# Reshaping a nanobody against a bacterial DUF2971 protein

A tryptophan on one of the target's helices sits against a pair of phenylalanines in the nanobody's framework. The target is a bacterial DUF2971 domain-containing protein, and the binder is a 122-residue nanobody (VHH). Every structure and binding effect here is computed rather than measured, and could be mistaken.

Target sequence: MEKLASLLKEKALYFCRADLFEDPLEGTQSKATLDYRPKLFEGATDSWIHKTMPMLDARIRKCVYVNCWHNNKSESGYMWDIYAKDNKGIAIKSSLNRIRNAILDKEREFLLSPVNYIDFEKDHTSDANSFYAFFYKDKSFFNEREFRFAFIQNWEHISTSNEFDLLQFEEGVFIPVDVNLLIEKVVVSPHTKEREIRAIKKLLKSNKLSSRIELSSK

Starting nanobody: EVQLQASGGGFVQPGGSLRLSCAASGATFSNARTGWFRQAPGKEREFVSAISHFFIGIHYYADSVKGRFTISRDNSKNTVYLQMNSLRAEDTATYYCAWFYYYPGRPDKGYWGQGTQVTVSS

The two are predicted to dock like this:
Amino acid sequence: MEKLASLLKEKALYFCRADLFEDPLEGTQSKATLDYRPKLFEGATDSWIHKTMPMLDARIRKCVYVNCWHNNKSESGYMWDIYAKDNKGIAIKSSLNRIRNAILDKEREFLLSPVNYIDFEKDHTSDANSFYAFFYKDKSFFNEREFRFAFIQNWEHISTSNEFDLLQFEEGVFIPVDVNLLIEKVVVSPHTKEREIRAIKKLLKSNKLSSRIELSSK
Amino acid sequence: EVQLQASGGGFVQPGGSLRLSCAASGATFSNARTGWFRQAPGKEREFVSAISHFFIGIHYYADSVKGRFTISRDNSKNTVYLQMNSLRAEDTATYYCAWFYYYPGRPDKGYWGQGTQVTVSS
Repeated sequence: MEKLASLLKEKALYFCRADLFEDPLEGTQSKATLDYRPKLFEGATDSWIHKTMPMLDARIRKCVYVNCWHNNKSESGYMWDIYAKDNKGIAIKSSLNRIRNAILDKEREFLLSPVNYIDFEKDHTSDANSFYAFFYKDKSFFNEREFRFAFIQNWEHISTSNEFDLLQFEEGVFIPVDVNLLIEKVVVSPHTKEREIRAIKKLLKSNKLSSRIELSSK
Repeated sequence: EVQLQASGGGFVQPGGSLRLSCAASGATFSNARTGWFRQAPGKEREFVSAISHFFIGIHYYADSVKGRFTISRDNSKNTVYLQMNSLRAEDTATYYCAWFYYYPGRPDKGYWGQGTQVTVSS
């Protein structure tokens, strides 16, 4: 409910800074990749491999902003932003084309990709392009079928200087969207109480989206 | 086979400038990280600067060179550059370029150039 109200009020998608994700592996390299660094960078110092590279990896995580969707197994090509609390979830149904067309920001470059689900112990992540690290998750999350939109900003400040740690970047960025283009349906869980359904309907009506509500079947 | 040719080194007085070049053959910049390292006599090879991601060039600099050195690349010439300004005696070293390529389903592979000597002395 709160996320839907925020979307309709702000008319924007929220992109969260990657270092603020609850899973500390987000935007990191796999163990296999980290173990390979001495061979990949043969000729570099231990300080570069074990101190400088991890420091730069951590600093890039403060510059990448991500908006997450889920690809529904039963409806190929549809994207979902699901908010499930106590089995009273609301889902926003969209599609790749709807999201792409709804984003009004024409200045930023957005990278969009499904998430790759890997074994962080055994599988290699690319160390040649740190930005790709934000599209890997541990294989235990494979049922999420996540799809991400991402951009980078403030990257010009990245350096080995201690001064970087004093910089304060926004924790999130609201990217303006056309909500009519973005939202195909608002799907409500069958466990949602009638009072909450009425509140959702009222919210959609006040935003001229009243026809977009759908109650999830059984 | 990827081969790297580094050039542009030489002798220069303190406060002077040099521009290093590193041209690659056998591969392109696509999804590659490239950079410069240096090694002074009796010291370990140290990081100088790197550039990653071919369309969003994220630049990295060692604290000792930030503000004086600038890394750049020319995709059409498959070449990375290091513009070195306000040179100091402590910048004297052999400078090595390196290119790190992504290989789907395999670990990344690194290639090193032969090095080019930079000497800063009055």

Numbering is sequential along each chain and follows no antibody scheme. That tryptophan is the target's Trp48, and its partners are the binder's Phe37 and Phe47. The nanobody's binding loops, CDR1, CDR2 and CDR3, also reach the target. In each trial, a script makes one change to the working design, meaning the best design so far.

## Trial 1: Proline 107 to isoleucine

Q: What is the expected affinity change for proline 107 to isoleucine?

A: None to speak of. This CDR3 proline rests against the target's Tyr36 and His124, and the branched isoleucine keeps the same partners. The binder's Trp112 picks up a contact with target Ala44, to no evident benefit. Proline stays.

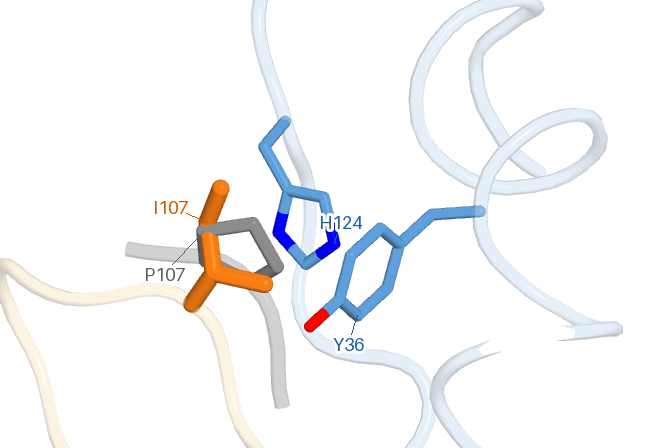
Proline 107 to isoleucine, with the old side chain in gray, the new one in orange, and target Tyr36 and His124 in blue. In every panel, a dashed line is a polar contact in that particular model; some don't hold up in repeat predictions, and the text doesn't count them.

## Trial 2: Tyrosine 102 to leucine

Q: Is predicted binding better after changing tyrosine 102 to leucine, or not?

A: Not better, just about the same. In CDR3, tyrosine lies against the target's Ser126, whereas leucine only grazes Ser126, Ala128 and Tyr132. The binder's Asn31 also loses its hydrogen bond to target Tyr132. These losses seem to matter little in this design, and the change is not kept.

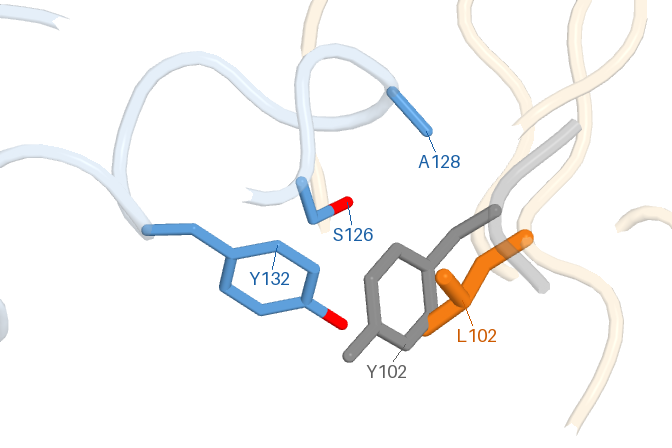
Tyrosine 102 to leucine, beside target Ser126, Ala128 and Tyr132.

## Trial 3: Proline 107 to alanine

Q: Good or bad for modelled binding: proline 107 to alanine?

A: Neither. Even small alanine reaches the target's Tyr36 and His124, though the hydrogen bond from binder Asn31 to target Tyr132 disappears again. Proline, isoleucine and alanine perform alike, which suggests that this spot accepts nonpolar side chains of various shapes. The working design is still the starting one.

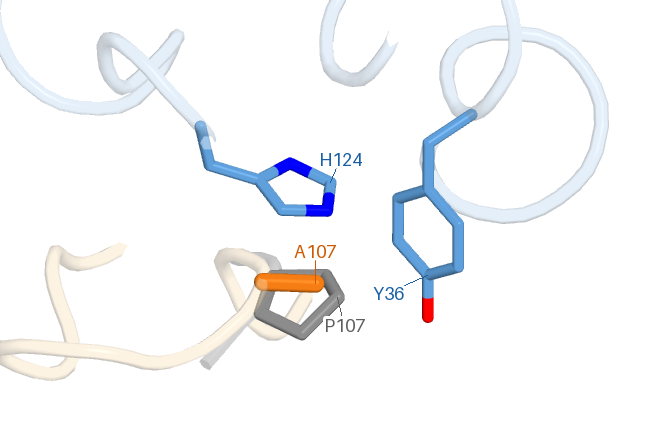
Proline 107 to alanine, with target Tyr36 and His124.

## Trial 4: Histidine 53 to leucine

Q: What would you expect histidine 53 to leucine to do to binding strength, if anything?

A: Strengthen it, the prediction says. This CDR2 histidine hydrogen-bonds to the target's Asn129 and leans on Asn129 and Phe131. Leucine gives up that packing and bonds to Asn129 through its backbone, while the binder's framework Tyr60 gains contact with target Ile60.

The local contacts do not readily explain the gain. Perhaps removing the polar ring lets the neighboring surface settle more comfortably. Leu53 joins the working design.

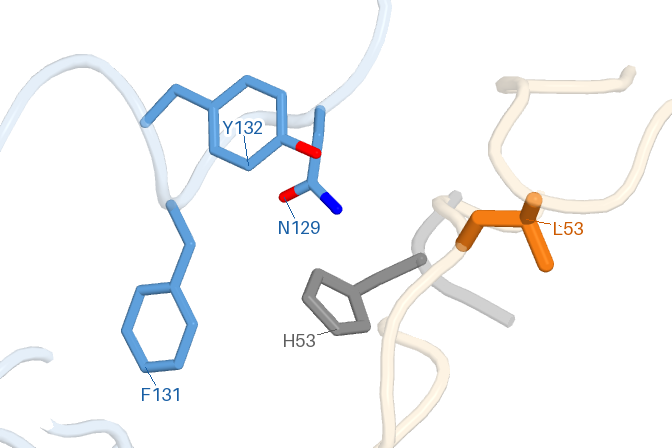
Histidine 53 to leucine, near target Asn129, Phe131 and Tyr132.

## Trial 5: Serine 52 to arginine

Q: With serine 52 changed to arginine, is the nanobody predicted to bind more tightly than the working design?

A: No, predicted binding is far weaker. The small CDR2 serine donates a hydrogen bond to the backbone of the target's Ser130. With arginine, the nanobody cannot be placed reliably on the target, so there are no new contacts to interpret. A long, positive side chain may not fit its present surroundings. The change is dropped.

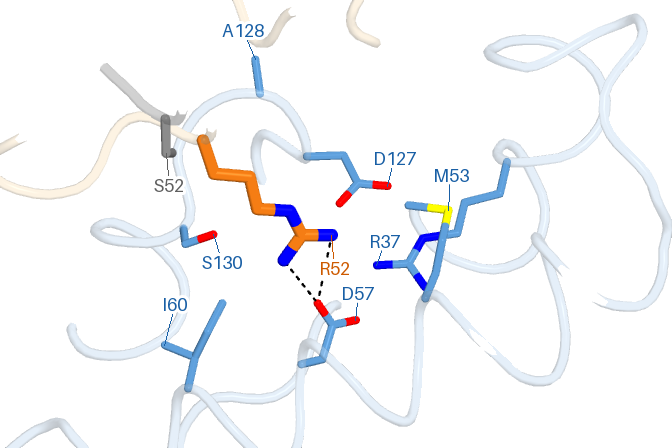
Serine 52 to arginine, with target residues including Arg37, Asp57, Asp127 and Ser130.

## Trial 6: Phenylalanine 55 to alanine

Q: Any predicted binding penalty from phenylalanine 55 to alanine?

A: None, and no bonus either. This CDR2 ring covers the target's Glu109, Leu111 and Phe131, while alanine merely brushes Glu109. A new contact between binder His59 and target Trp155 may compensate, or the ring may contribute less than its size suggests. Phenylalanine remains.

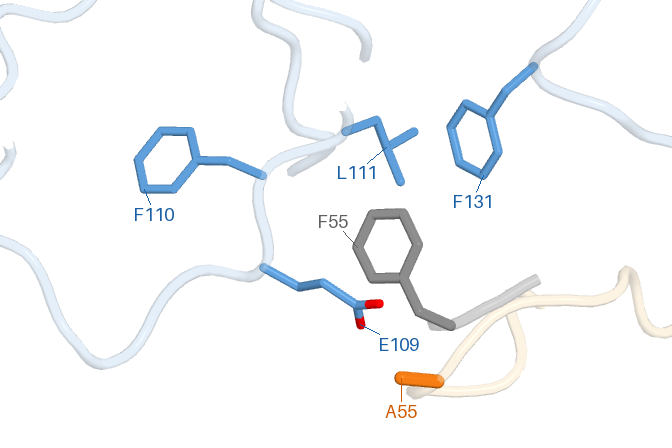
Phenylalanine 55 to alanine, alongside target Glu109, Phe110, Leu111 and Phe131.

## Trial 7: Arginine 33 to methionine

Q: What affinity change is expected from arginine 33 to methionine?

A: An increase. This CDR1 arginine hydrogen-bonds to the backbone of the target's Asp127, and both touches Ala128 and pairs backbones with it. Methionine loses those bonds but keeps touching Ala128 and reaches target Trp48. Elsewhere, the binder's Arg45 gains hydrogen bonds to target Gly43 and Thr45, while binder Tyr60 leaves target Ile60.

A flexible, nonpolar side chain plausibly suits the tryptophan's neighborhood better than a charge, which is costly to pull out of water. Met33 is carried forward with Leu53.

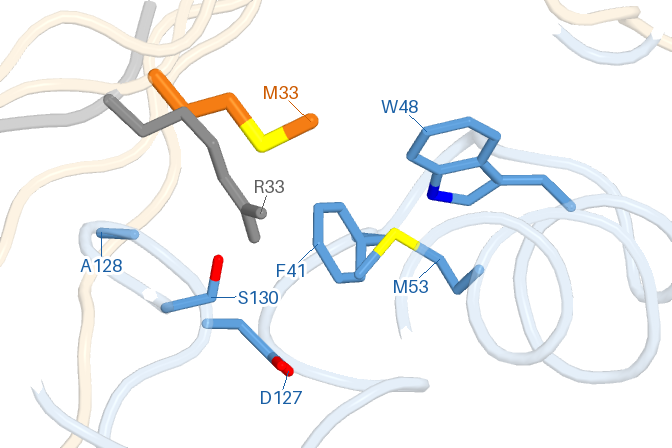
Arginine 33 to methionine, with target residues including Trp48, Asp127 and Ala128.

## Trial 8: Asparagine 31 to histidine

Q: Is computed binding better after asparagine 31 to histidine, or not?

A: It is not, and the prediction gets worse. In the current design, neither residue at this CDR1 position holds a lasting contact with the target. The binder's Ile56 even gains one with target Phe131, so the contacts leave the decline unexplained. Asparagine stays.

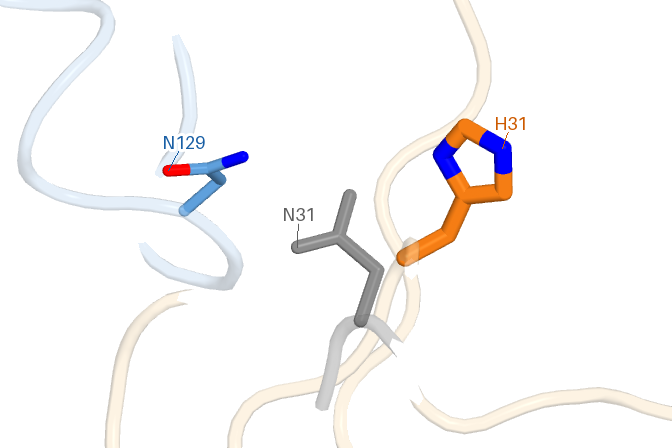
Asparagine 31 to histidine, with target Asn129.

## Trial 9: Tyrosine 102 to leucine

Q: With Met33 and Leu53 in place, is tyrosine 102 to leucine good or bad for predicted binding?

A: Bad, by a wide margin. Tyrosine contacts the target's Ser126, and leucine contacts both Ser126 and Asp127. However, binder Arg45 loses its backbone hydrogen bond to target Thr45, and binder Asp108 no longer rests on target Ala128.

The same change is neutral in trial 2, so its cost seems to depend on the rest of the binder. It may disturb the arrangement that comes with Met33. Tyrosine is retained.

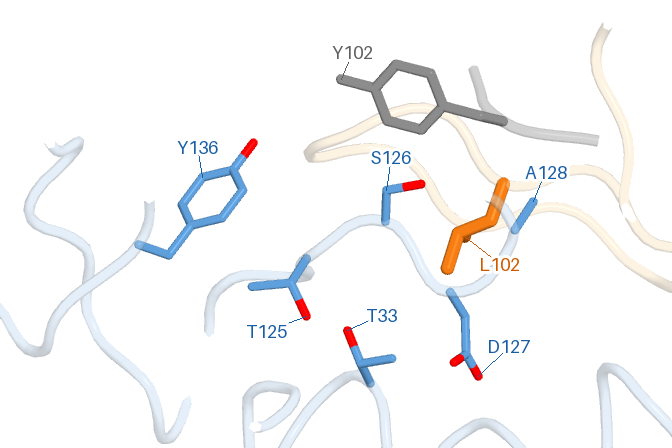
Tyrosine 102 to leucine, with target residues including Ser126, Asp127 and Ala128.

## Trial 10: Tyrosine 101 to histidine

Q: What, if anything, should we expect tyrosine 101 to histidine to do to binding?

A: Probably nothing. This CDR3 tyrosine only skims the target's Ala128, and histidine finds no consistent partner, so there seems little to lose. Binder Tyr102 gains contact with target Tyr132, while binder Arg45 loses its backbone bond to target Thr45. The working design stands.

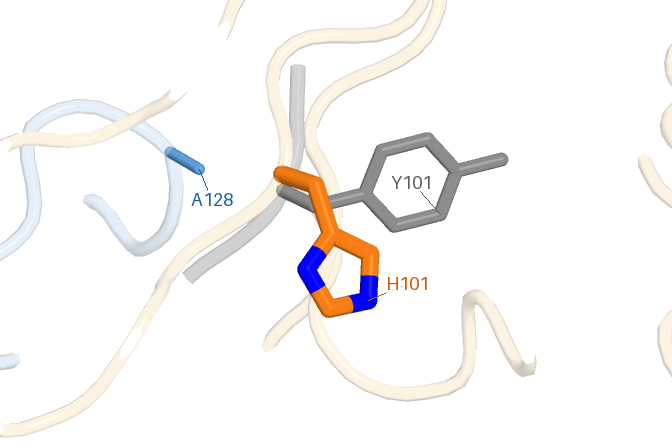
Tyrosine 101 to histidine, near target Ala128.

## Trial 11: Phenylalanine 100 to tyrosine

Q: Does phenylalanine 100 to tyrosine give tighter modelled binding than the working design?

A: No, it is predicted to be weaker. Both CDR3 rings sit on the target's Leu40 and Phe41, and tyrosine also reaches Ala128. The binder's Met33, Phe54 and Tyr102 gain contacts too, but its Ile58 parts from target Ile60.

The added hydroxyl finds no hydrogen-bond partner on the target, and may be costly to bury beside a greasy patch. Phenylalanine is kept.

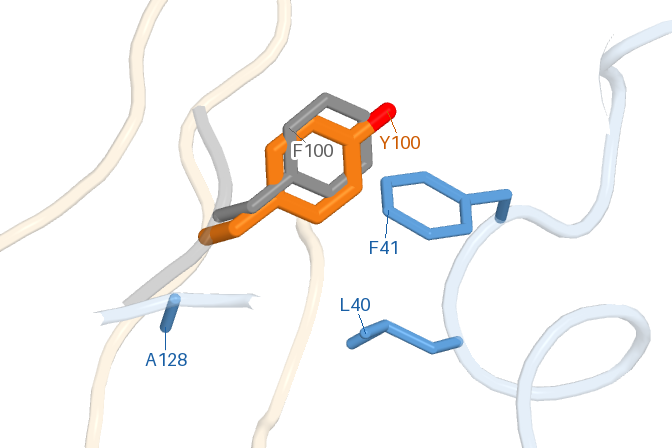
Phenylalanine 100 to tyrosine, with target Leu40, Phe41 and Ala128.

## Trial 12: Serine 52 to arginine

Q: Any predicted binding penalty from serine 52 to arginine in the current working design?

A: None, it's a bonus. Serine by now has no stable contact with the target. Arginine forms salt bridges with the target's Asp57 and Asp127, and also lies along Asp127 and bonds to its backbone. The binder's Leu53 adds backbone hydrogen bonds to target Ala128 and Ser130. These gains apparently outweigh the nearby positive charge of target Arg37 and some packing lost by binder Asp108 and Trp112.

The only sequence difference from trial 5 is methionine in place of arginine at binder position 33. Since Arg33 also reaches for target Asp127, the two arginines may crowd or repel each other when both are present. Arg52 enters the working design.

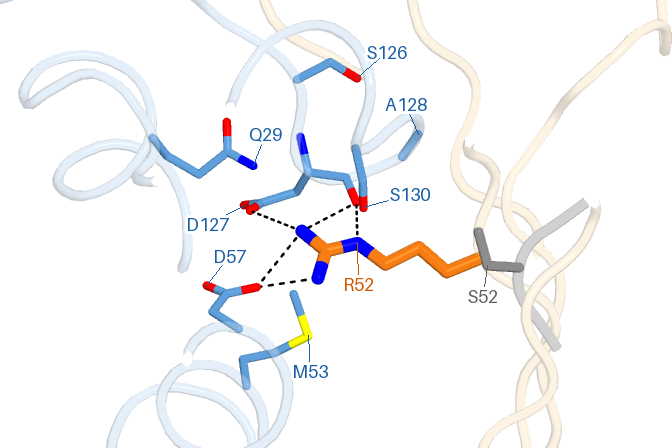
Serine 52 to arginine, with target residues including Asp57, Asp127, Ala128 and Ser130.

## Trial 13: Tyrosine 102 to glutamate

Q: What is the expected affinity change for tyrosine 102 to glutamate?

A: An increase. Glutamate preserves tyrosine's contacts with the target's Ser126 and Tyr132 and adds a hydrogen bond to Tyr132. Elsewhere, the binder's Leu53 and Trp112 gain packing, its Arg52 and Leu53 each give up a bond to target Ser130, and its Ile56 leaves target Ile152.

A carboxylate is a good acceptor for a tyrosine hydroxyl, which may explain why glutamate helps where nonpolar leucine does not. Glu102 is carried forward.

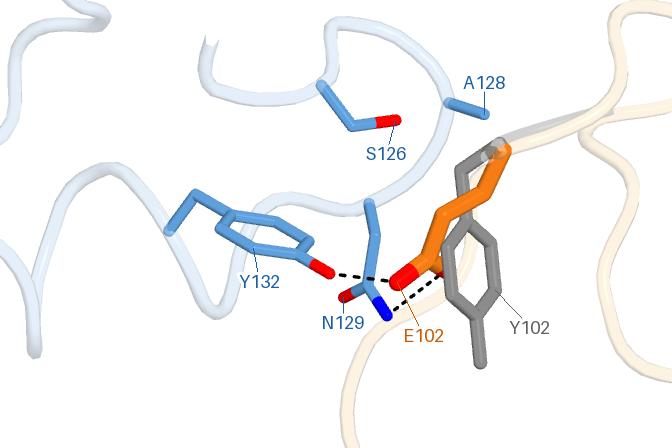
Tyrosine 102 to glutamate, beside target Ser126, Ala128, Asn129 and Tyr132.

## Trial 14: Histidine 59 to leucine

Q: Is binding predicted to be better after histidine 59 to leucine, or not?

A: No, essentially unchanged. Either CDR2 side chain rests on the target's Trp155, suggesting that this contact does not require a ring. Binder Glu102 loses its packing against target Ser126 at no clear cost. Histidine stays.

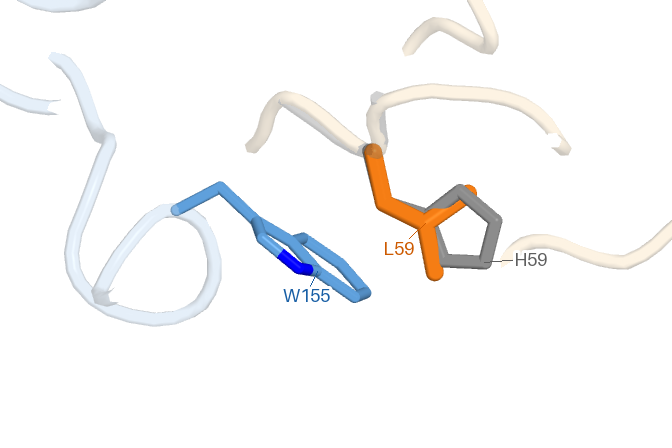
Histidine 59 to leucine, next to target Trp155.

## Trial 15: Isoleucine 58 to methionine

Q: Good or bad for computed binding: isoleucine 58 to methionine?

A: Bad. This CDR2 isoleucine nestles among the target's Ile60, Ile152 and Trp155. Methionine misses Ile152, and the binder's Phe55 comes away from target Phe151 and Ile152. New contacts from binder Arg45 and Ile56 evidently do not compensate. Both side chains are hydrophobic, so isoleucine's compact, branched shape is the likely advantage, and it is kept.

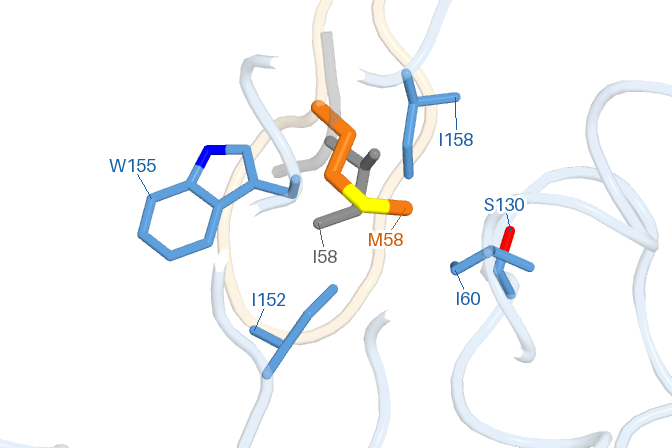
Isoleucine 58 to methionine, with target residues including Ile60, Ile152 and Trp155.

## Trial 16: Aspartate 108 to glycine

Q: What would you expect aspartate 108 to glycine to do to binding strength?

A: Probably weaken it. This CDR3 aspartate touches the target's Leu40 and Ser126, and hydrogen-bonds to Ser126 and the backbone of Asp127 and Ala128. Glycine offers only a backbone bond to target Tyr36. The binder's Met33 and Arg52 gain packing, but Leu53 and Phe55 lose some, and Glu102 loses its bond to target Tyr132.

The aspartate appears to fasten CDR3 to the target's loop, which glycine, lacking a side chain, cannot do. Asp108 remains.

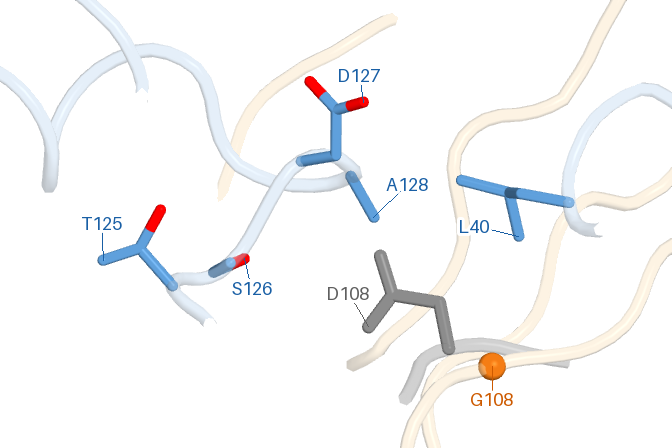
Aspartate 108 to glycine, with target Leu40 and the stretch from Thr125 to Ala128.

## Trial 17: Tyrosine 101 to phenylalanine

Q: Is tyrosine 101 to phenylalanine predicted to tighten binding relative to the working design?

A: No, modelled binding is essentially unchanged. Tyrosine has no persistent target contact here, and phenylalanine only just reaches the target's Ala128. Binder Arg45 gains a backbone bond with target Thr45. As in trial 10, position 101 looks peripheral, and the change is not adopted.

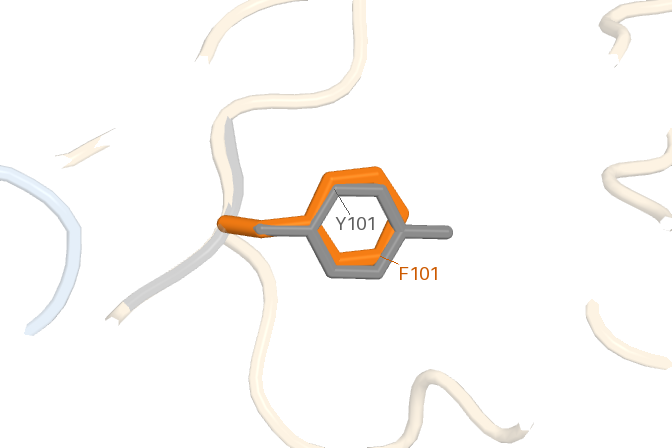
Tyrosine 101 to phenylalanine, with no target residue close enough to draw.

## The resulting design

The best design is the one from trial 13, which is predicted to bind far better than the start and has a confidently modelled interface. It carries arginine 33 to methionine, serine 52 to arginine, histidine 53 to leucine and tyrosine 102 to glutamate.

Final nanobody: EVQLQASGGGFVQPGGSLRLSCAASGATFSNAMTGWFRQAPGKEREFVSAIRLFFIGIHYYADSVKGRFTISRDNSKNTVYLQMNSLRAEDTATYYCAWFYEYPGRPDKGYWGQGTQVTVSS

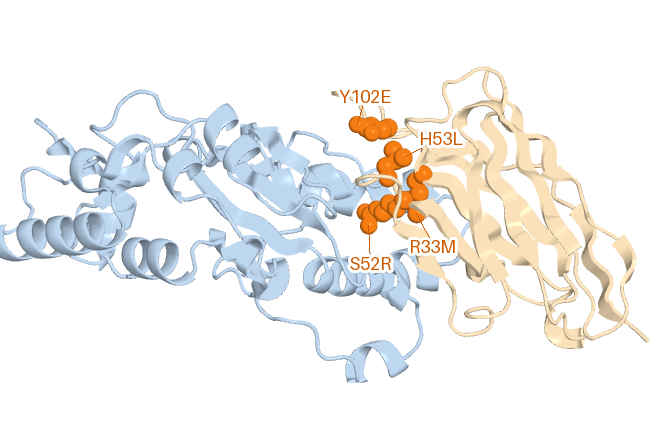
The whole final complex, with the target in pale blue, the binder in pale orange and the changed side chains as orange spheres.

## What this target wants from a binder

The predictions favor polar partners for the target's stretch from Ser126 to Tyr132. On the binder, that means arginine at 52 to bridge target Asp57 and Asp127, aspartate at 108 to hold the loop's backbone, and glutamate at 102 to bond with target Tyr132. Leucine is favored over histidine at 53, where the backbone does the hydrogen bonding.

Around these, they favor well-fitted nonpolar side chains. The binder's Met33, Phe37 and Phe47 meet target Trp48, its Phe100 covers target Leu40 and Phe41, and its Ile58 fits among target Ile60, Ile152 and Trp155. Binder Phe54 also occupies a broad hydrophobic patch, though neither it nor the framework is tested. Positions 55, 59, 101 and 107 tolerate the changes tried, without gain.

The predictions argue against tyrosine at binder position 100, methionine at 58, glycine at 108, histidine at 31 and, once Met33 and Leu53 are present, leucine at 102. They also disfavor arginines at both 33 and 52: Arg52 is expected to help when position 33 holds methionine, so those two positions are best chosen together.